User: The target is an RTX toxin-activating lysine-acyltransferase from Alphaproteobacteria, or possibly one domain of it: MTPDIFKKGNGADSKKAPPSQAASDADPQAAPKAAPAQLSDAQKAKVAKQVAEMRQRIHRTVGQIVLAMSAVPRYRHQSLADLQGLVIEPLLRERIVIAEMAPAKGQSDEAERREDEAQMVAVAIWATVSDAVDAKIREEIKAGIFPIRLKPEEWTSGDKAWLLDVIAPSQKLASAVLANFRQVVKEGDMRIHPIVARMVDPELLKRLAASSGSQETKAE

The starting design is a 67-residue minibinder: MKIKLPKKTIYNILSKADISPEDKLLLKDLLEMEYKDFEEFKEIALIFISEESFNKFIEAAEEEAKN

In silico complex, binder last:
């Protein structure tokens, strides 16, 4: 009934016995916890609302990514069939991040007008890869191939971080995404596709290169 | 109690499963929620996706366990 891969989270056997031990030690007055019961109609209605909310978030996320890609020339030649490899697989692997413009705290009508104009979305696409996939990315960059074509397993094939694209409406937002991404990656060298490097503040690039986490002895 | 699959295992199962992209993304979100046991997870998942999609997800999970 329960597939082995789901037992206790890892399939190690349960030499730990758990007891649910046998009832021999069960509270005498408490019924044992019953097997999970079917949801009541009221519980199903609550879950159905949660489902609708989850679906809307998924549709919004995918829609924002696709709209961002469709707005820039470097993605204009991709087909709907390409969405599986370019969007779904990295999104499943948490390798696409969306930054939305946060509303200003609203001290003035300017904040309100900015919010009305700026449904601004920035999209960051990144991977953590093996040495072999790192070499593949570098070869595709040299060959002028864009977007970089990773197989599903390649997005998380190792620990070498690549920022493969940032889709943002301005240099300021692209630079903010890059700075925030550095904090999320935390350690190690971060490799940046040339198209991203051209879109961000050069001073930020210099600071990131100098402060790479891999430079514990890198003086200078 | 939370289902505790390694993230890489979850990614591999969902990539291989013969289910729609939407069902993959829903199942990923569902696997991050907390459940008492697998039967509760299954009961909730079948509200979100069809029994056919759920069975295909389980098939992919069983194949991954062989690796």
């Amino acid at each position: 009934m329960t597939p082995d891969i789901f037992k206790k989270g890892n399939g190690a056997d349960s030499k730990k016995a758990p007891p649910s031990q046998a009832a021999s030690d069960a509270d005498p007055q408490a019924a044992p916890k019953a097997a999970p019961a079917q949801l009541s109609d009221a519980q199903k209605a609550k879950v159905a609302k949660q489902v609708a909310e989850m679906r809307q978030r998924i549709h919004r996320t995918v829609g924002q990514i696709v709209l961002a890609m469709s707005a820039v020339p470097r993605y204009r030649h991709q087909s709907l069939a390409d969405l599986q490899g370019l969007v779904i697989e990295p999104l499943l692997r948490e390798r696409i991040v969306i930054a939305e413009m946060a509303p200003a705290k609203g001290q003035s009508d300017e904040a309100e007008r900015r919010e009305d104009e700026a449904q601004m979305v920035a999209v960051a696409i990144w991977a953590t890869v093996s040495d072999a996939v790192d070499a593949k990315i570098r070869e595709e960059i040299k060959a002028g191939i864009f977007p970089i074509r990773l197989k599903p397993e390649e997005w998380t094939s190792g620990d070498k971080a690549w920022l493969l694209d940032v889709i943002a409406p301005s240099q300021k937002l692209a630079s903010a995404v890059l700075a925030n991404f550095r904090q999320v990656v935390k350690e190690g060298d971060m490799r940046i596709h040339p198209i991203v490097a051209r879109m961000v503040d050069p001073e930020l690039l210099k600071r990131l290169a100098a402060s790479s986490g891999s430079q514990e002895t890198k003086a200078e | 109690m939370k289902i505790k699959l390694p993230k890489k295992t979850i990614y591999n199962i969902l990539s291989k499963a013969d289910i729609s992209p939407e069902d993959k993304l829903l199942l990923k979100d569902l696997l991050e929620m907390e459940y008492k046991d697998f039967e509760e997870f299954k009961e909730i998942a079948l509200i979100f996706i069809s029994e056919e999609s759920f069975n295909k997800f389980i098939e992919a999970a069983e194949e991954e366990a062989k690796n």

Where does it sit?

Advisor: It lies across a mostly helical surface. The target offers nonpolar side chains at Val47, Val51, Met54, Ile58, Ile88, Leu91 and Leu92, bordered by polar Arg55, His59, Glu89, Arg93 and Glu94. The binder also reaches the target's N-terminal Phe6. All structures and binding outcomes here are computed, not measured.

User: What happens to predicted affinity when Ile3→Leu + Leu25→Phe + Asp29→Phe is introduced into the binder?

Advisor: It rises, and this design becomes the reference. In the binder's second helix, Phe25 keeps leucine's contacts with target Ile58, Leu91 and Leu92 and adds Ile88. Phe29 reaches target Gln50 and Val51 as well as Met54, which aspartate already touched. Leu3 stays on target Phe6. The rings plausibly cover this greasy surface better, though no mutation is tested alone.

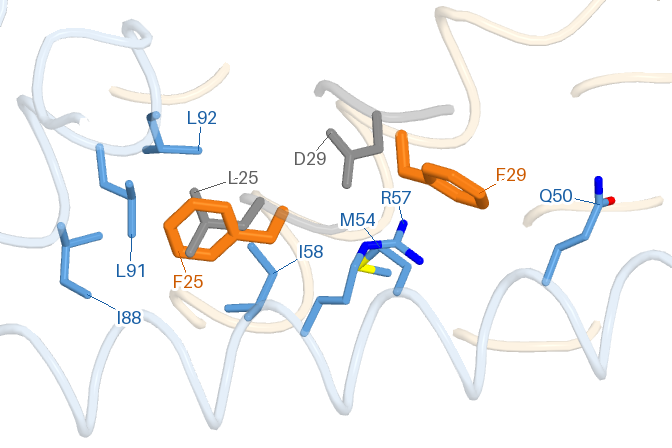
Leu25→Phe and Asp29→Phe near target Met54, Ile58, Ile88 and Leu92, with old side chains gray, new ones orange and target residues blue. In every panel, a dashed line is a polar contact in that particular model; the text follows the consensus of the predictions, so the two can differ.

User: Describe the change in predicted affinity from Lys2→Met + Lys4→Arg + Lys28→His.

Advisor: It holds steady, so the reference stays. His28 gives up lysine's salt bridge to target Glu94 and its hydrogen bond to the Leu92 backbone. In the binder's opening loop, Met2 gains contact with target Phe6, while Arg4 finds no lasting partner. Either the bridge matters little or the gain offsets it.

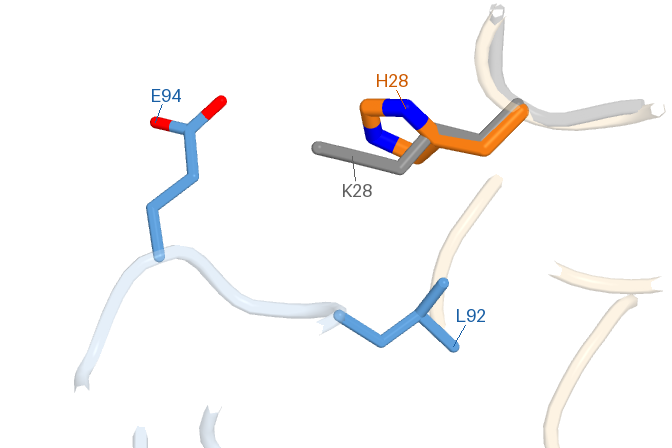
Lys28→His beside target Leu92 and Glu94.

User: What is the expected outcome of Leu14→Phe + Ser15→Asn + Phe25→Asp?

Advisor: Probably much weaker binding, with no reliable pose to inspect. In the reference, Ser15 hydrogen-bonds to target Glu89 and Arg93, and Leu14 only grazes Leu92. Asp25 would put a charge into Phe25's nonpolar pocket, a likely but unproven cause.

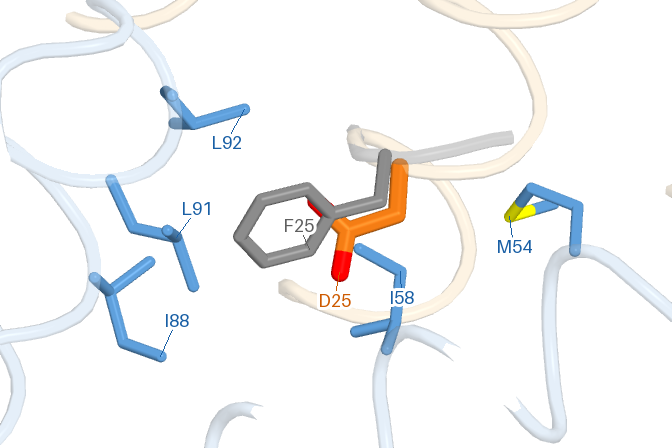
Phe25→Asp laid onto the earlier pose, among target Ile58, Ile88, Leu91 and Leu92.

User: Will Lys24→Trp + Glu32→Arg + Phe48→Trp let the binder engage the target more strongly?

Advisor: No, far less strongly in the prediction, and its placement becomes uncertain. Lys24 normally rests on target Leu92, and Phe48 on Val47, Ala48 and Val51, so tryptophan may be too bulky at either spot. Arg32 should remove a repulsion from target Glu94, but any benefit is hidden.

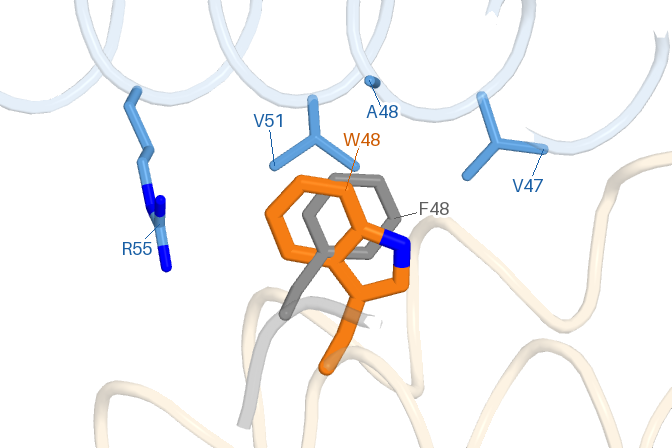
Phe48→Trp with target Val47, Ala48, Val51 and Arg55.

User: True or false: Lys8→Gly + Phe29→Leu + Glu43→Ser + Ala61→Val would boost predicted affinity.

Advisor: False; it drops sharply, and no dependable pose emerges. The design removes the ring covering target Val51 and Met54, shortens a side chain lying against Leu39, and enlarges one facing Phe6. Glycine could also loosen the binder's first helix. These effects cannot be separated.

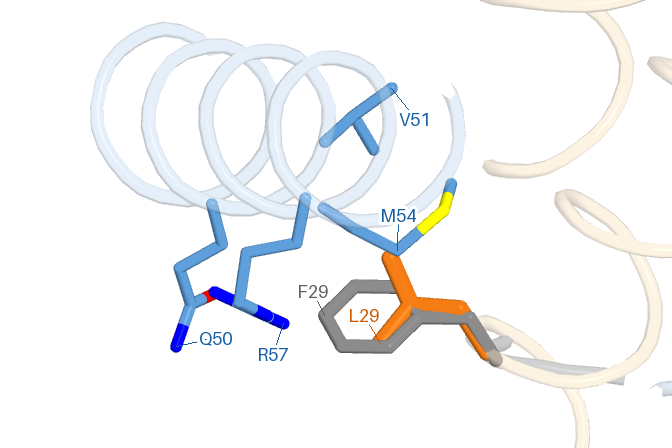
Phe29→Leu laid onto the earlier pose, near target Gln50, Val51 and Met54.

User: Is Glu22→Trp + Phe25→Leu + Glu43→Phe harmful or helpful to the modelled complex?

Advisor: Very harmful, leaving no trustworthy pose. Large rings replace Glu22, which hydrogen-bonds to target His59, and Glu43, which lies against Ala37 and Leu39. Leu25 sat at the interface in the starting design, so that reversal alone seems an incomplete explanation.

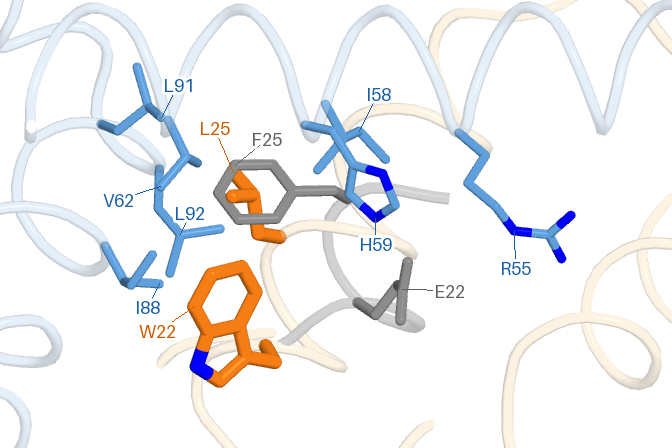
Phe25→Leu and Glu22→Trp near target Arg55, Ile58, His59 and Leu92.

User: What happens to predicted affinity with Leu3→Lys + Phe29→Asn + Glu39→Ala + Glu40→Asp?

Advisor: It falls. Asn29 keeps only target Met54, losing Gln50 and Val51. Lys3 moves from target Phe6 to Gly9, Asp40 lets go of Leu39, and binder position 39 had little contact to lose. Reduced nonpolar coverage is a reasonable explanation.

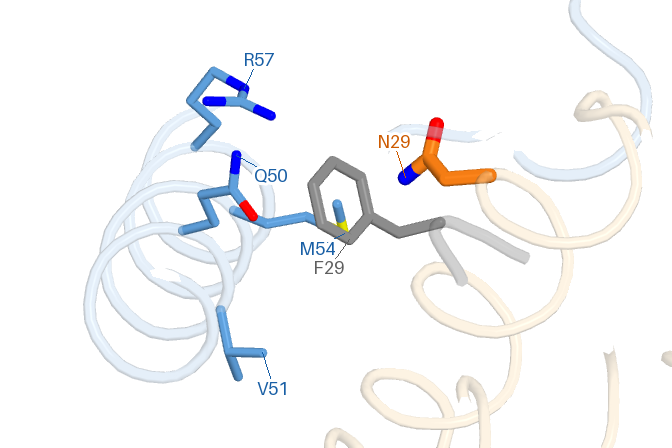
Phe29→Asn beside target Gln50, Val51 and Met54.

User: Describe the predicted change from Leu3→Gln + Glu22→Tyr + Lys24→Ser + Lys28→Asn.

Advisor: Affinity holds steady. Gln3 trades target Phe6 for a hydrogen bond to the Gly9 backbone, and Tyr22 leans on His59 instead of hydrogen-bonding to it. Ser24 and Asn28 still touch target Leu92. The salt bridge to Glu94 disappears again, suggesting it is dispensable.

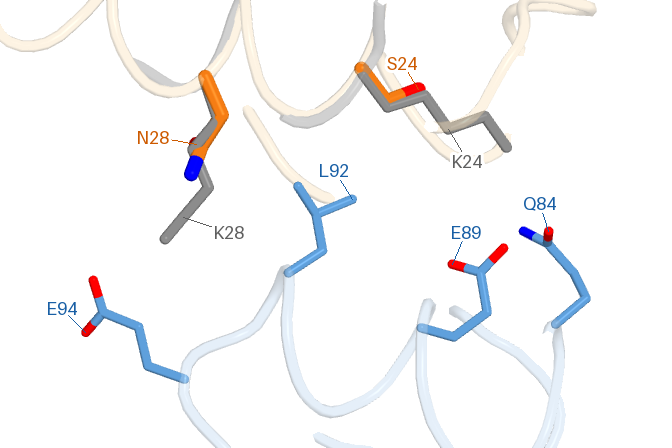
Lys28→Asn and Lys24→Ser near target Leu92 and Glu94.

User: What is the expected outcome of Lys4→Arg + Glu22→Asp + Ile58→Tyr?

Advisor: Probably unchanged binding. Asp22 preserves the hydrogen bond to target His59, and Arg4 only brushes the target. In the binder's last helix, Tyr58 keeps target Pro3 and adds packing and a hydrogen bond at Met1. A chain end may be too mobile to reward extra contact.

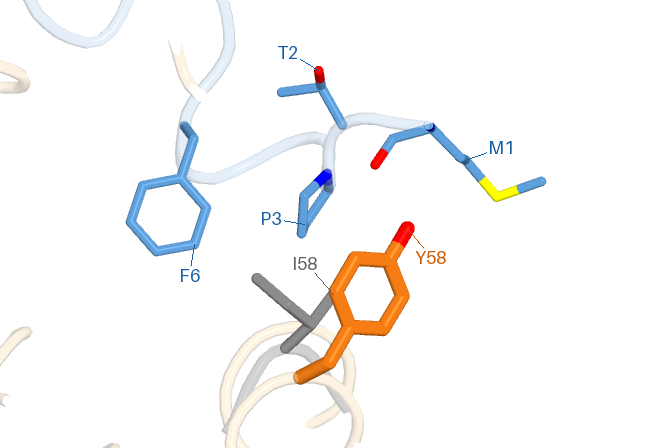
Ile58→Tyr beside target Met1, Thr2, Pro3 and Phe6.

User: Will Lys36→Pro + Glu40→Gln + Phe48→Ala strengthen predicted binding?

Advisor: No, it stays about as strong. In the binder's third helix, Ala48 loses target Val47 and Ala48 but keeps Val51, and its backbone hydrogen-bonds to Arg55. Gln40 loosens from target Leu39, and Pro36 makes no stable contact. The ring at 48 appears optional.

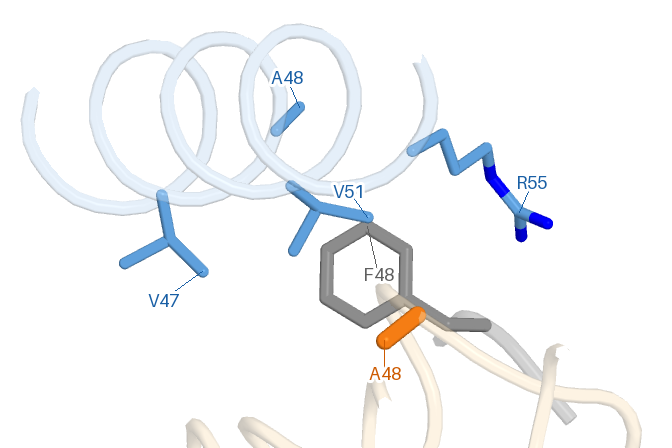
Phe48→Ala with target Val47, Ala48, Val51 and Arg55.

User: True or false: Phe29→Arg + Lys36→Leu + Phe38→Tyr + Glu39→Gln would boost predicted affinity.

Advisor: False; it goes far down. Tyr38 preserves the contacts with target Thr2, Pro3 and Phe6, and binder positions 36 and 39 were marginal already. The clearest change is at Arg29, which retains Met54 but loses Gln50 and Val51. Its charge probably suits that largely nonpolar patch poorly.

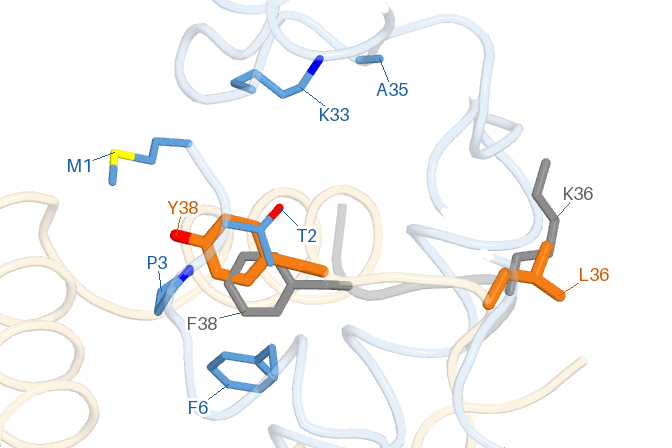
Phe38→Tyr and Lys36→Leu near target Pro3, Phe6 and Ala35.

User: Is Glu32→Asp + Ile47→Tyr + Phe48→Ile harmful or helpful?

Advisor: Neither; it is predicted to be roughly neutral. Asp32 withdraws from the like charge of target Glu94, and Tyr47 rests on Lys44 as isoleucine did. Ile48 holds target Val47 and Val51 and bonds to Arg55 through its backbone, again suggesting a smaller side chain suffices.

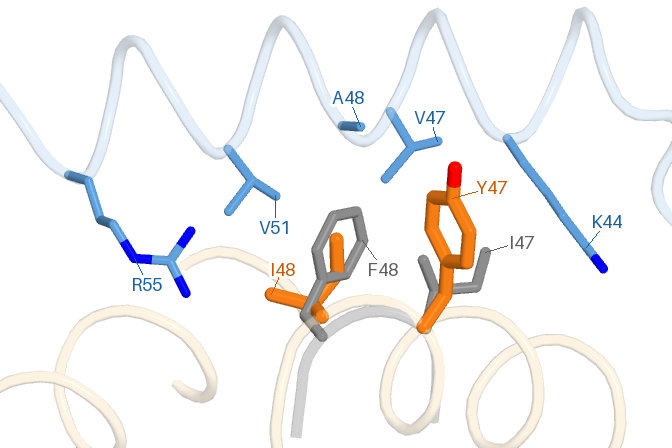
Phe48→Ile and Ile47→Tyr near target Lys44, Val47, Val51 and Arg55.

User: What happens to predicted affinity with Leu5→Met + Glu39→Leu + Glu40→Lys + Ile47→Gln?

Advisor: It falls. Met5 keeps target Ile5 and Phe6, Lys40 keeps Leu39, and the binder's own Leu39 makes only glancing contact. However, Gln47 leaves target Lys44, and binder Glu43 slips off Leu39. Weaker packing along the third helix may be responsible.

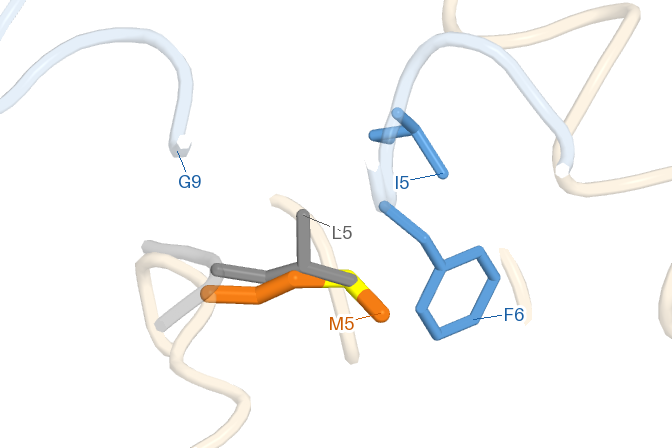
Leu5→Met beside target Ile5, Phe6 and Gly9.

User: Describe the predicted change from Lys4→Asp + Lys8→Glu + Pro21→Asn + Phe48→Ala.

Advisor: Affinity rises, and this design becomes the reference. Glu8, previously an unengaged lysine, hydrogen-bonds to target Thr156. Asn21 keeps proline's contact with target Ile88 and adds a hydrogen bond to Gln84. Ala48 again touches Val51 and bonds to Arg55, while Asp4 has no regular partner. Since Ala48 also appeared in a neutral design, the new polar contacts or the more negative charge are likelier contributors.

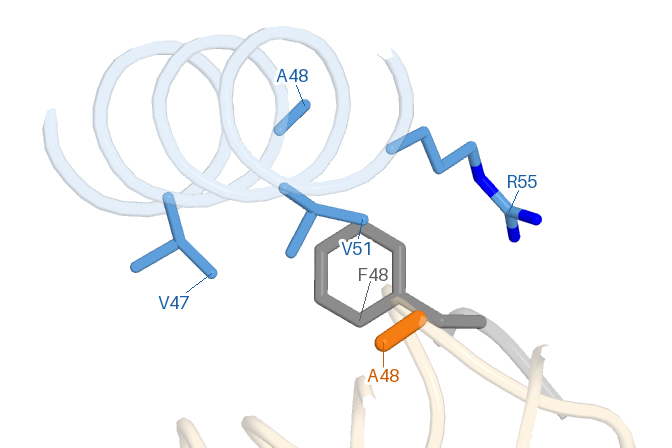
Phe48→Ala among target Val47, Ala48, Val51 and Arg55.

User: What is the expected outcome of Leu5→Phe + Ile44→Ala + Ile47→Leu?

Advisor: Probably unchanged binding against the new reference. Phe5 gains target Ile5 and Phe6, whereas Ala44 largely gives up Leu39 and Val47. Leu47 keeps target Lys44 and Val47 but loses Ala48. The gains and losses may cancel.

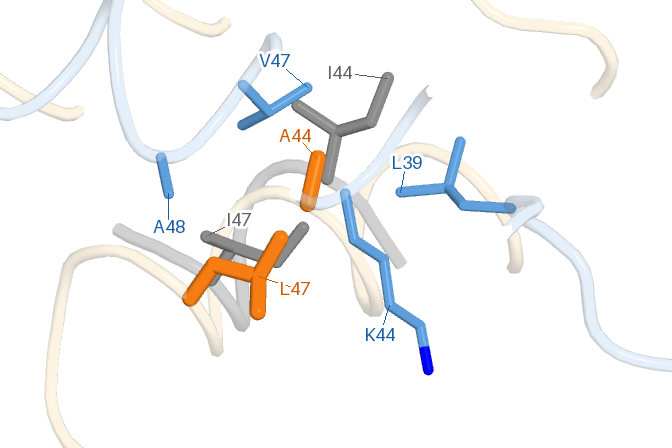
Ile47→Leu and Ile44→Ala near target Leu39, Lys44 and Val47.

User: Will Ile10→Leu + Lys36→Pro + Glu64→Tyr give stronger predicted binding?

Advisor: No, about as strong. None of these positions holds the target firmly before or after. Elsewhere, binder Asn12 gains a hydrogen bond to target Arg93, while Lys7 loses its salt bridge to Glu94 and Glu8 its bond to Thr156. Those polar links seem interchangeable.

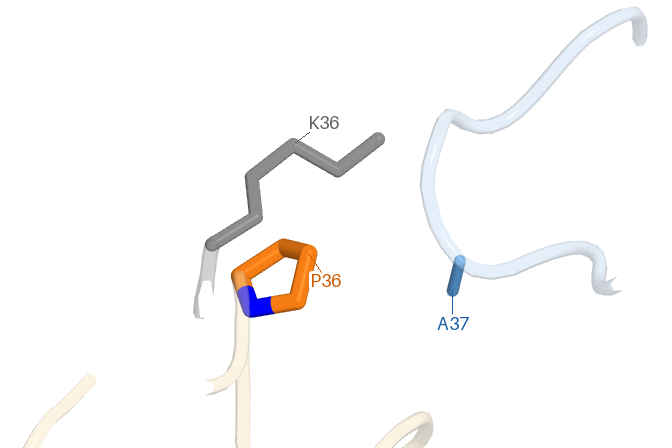
Lys36→Pro near target Ala37.

User: True or false: Leu3→Phe + Tyr11→Arg + Phe38→Asn + Glu43→Lys would boost predicted affinity.

Advisor: False; it stays level, although the pose shifts. Phe3 and Asn38 both lose target Phe6, and Lys43 hydrogen-bonds to the backbone of Ala37 instead of Leu39. Arg11 gives up tyrosine's contact with target Leu92 but forms salt bridges to Asp13 and Glu94, which may compensate despite the nearby positive Arg95.

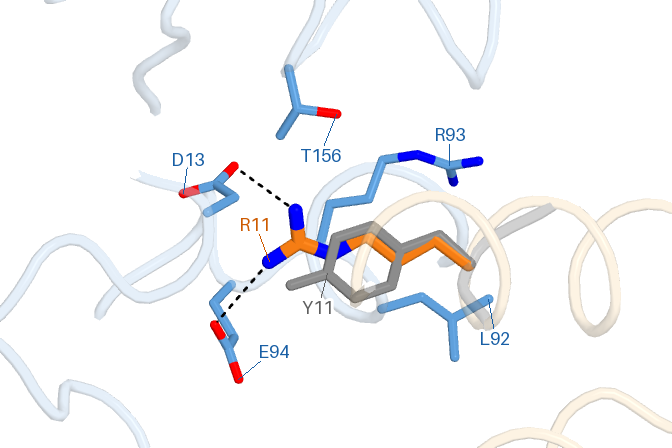
Tyr11→Arg with the old binder laid onto the new pose, near target Asp13, Arg93 and Glu94.

User: Is Glu22→Lys + Phe25→Val + Glu32→Asp + Glu40→Asp harmful or helpful?

Advisor: Very harmful in the prediction. Lys22 loses the salt bridge to target Arg55 and the hydrogen bond to His59. Val25 keeps target Ile58 and Leu91 but no longer reaches Ile88 or Leu92. Asp32 remains near Glu94, and Asp40 loses only faint contacts. Charge reversal and an underfilled pocket are both plausible causes.

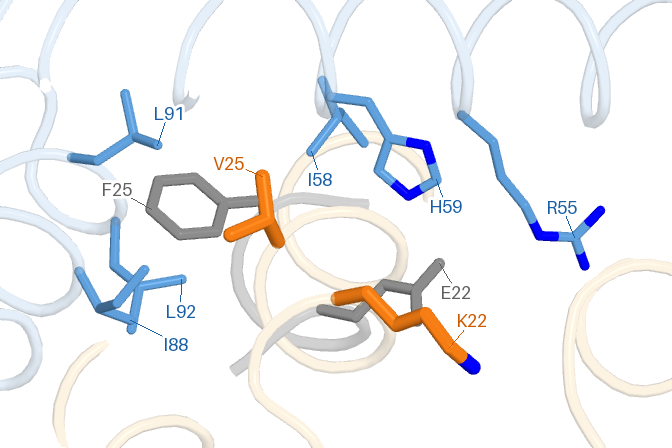
Phe25→Val and Glu22→Lys near target Arg55, His59, Ile88 and Leu92.

User: Which design is best overall, and what does this target want?

Advisor: The best carries Ile3→Leu + Lys4→Asp + Lys8→Glu + Pro21→Asn + Leu25→Phe + Asp29→Phe + Phe48→Ala. It has a confidently modelled interface and is predicted to bind far better than the start: MKLDLPKETIYNILSKADISNEDKFLLKFLLEMEYKDFEEFKEIALIAISEESFNKFIEAAEEEAKN

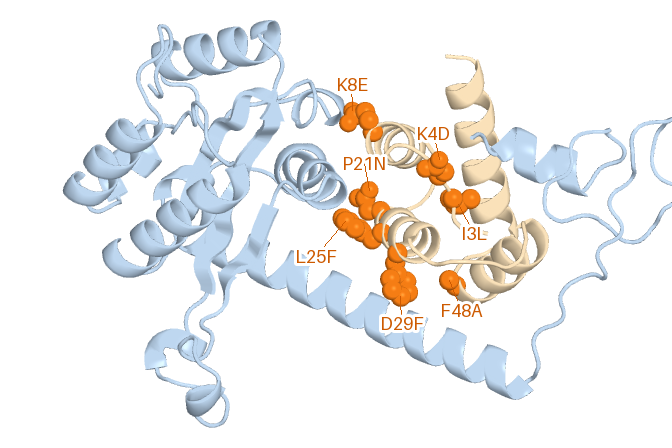
The final complex, target pale blue and binder pale orange, with side chains that differ from the start as orange spheres.

The predictions favor a nonpolar center on the binder's second helix: Phe25 against target Ile58, Ile88, Leu91 and Leu92, and Phe29 against Met54, supported by Leu26. Every design replacing either phenylalanine fares worse, though always alongside other mutations.

Around that center, they favor polar partners: Ser15 for target Glu89 and Arg93, Asn21 for Gln84, and Glu22 for Arg55 and His59, where aspartate or tyrosine also seems tolerated. On the third helix, a hydrophobic residue at 47 suits the target's Lys44 and Val47, and alanine is enough at 48. Contacts with the target's N-terminus and the Lys28 salt bridge look negotiable.

The changes to avoid, judging from the combinations predicted to bind worse, are smaller or charged residues at 25 and 29, lysine at 22, glutamine at 47, and tryptophan at 22, 24 or 48.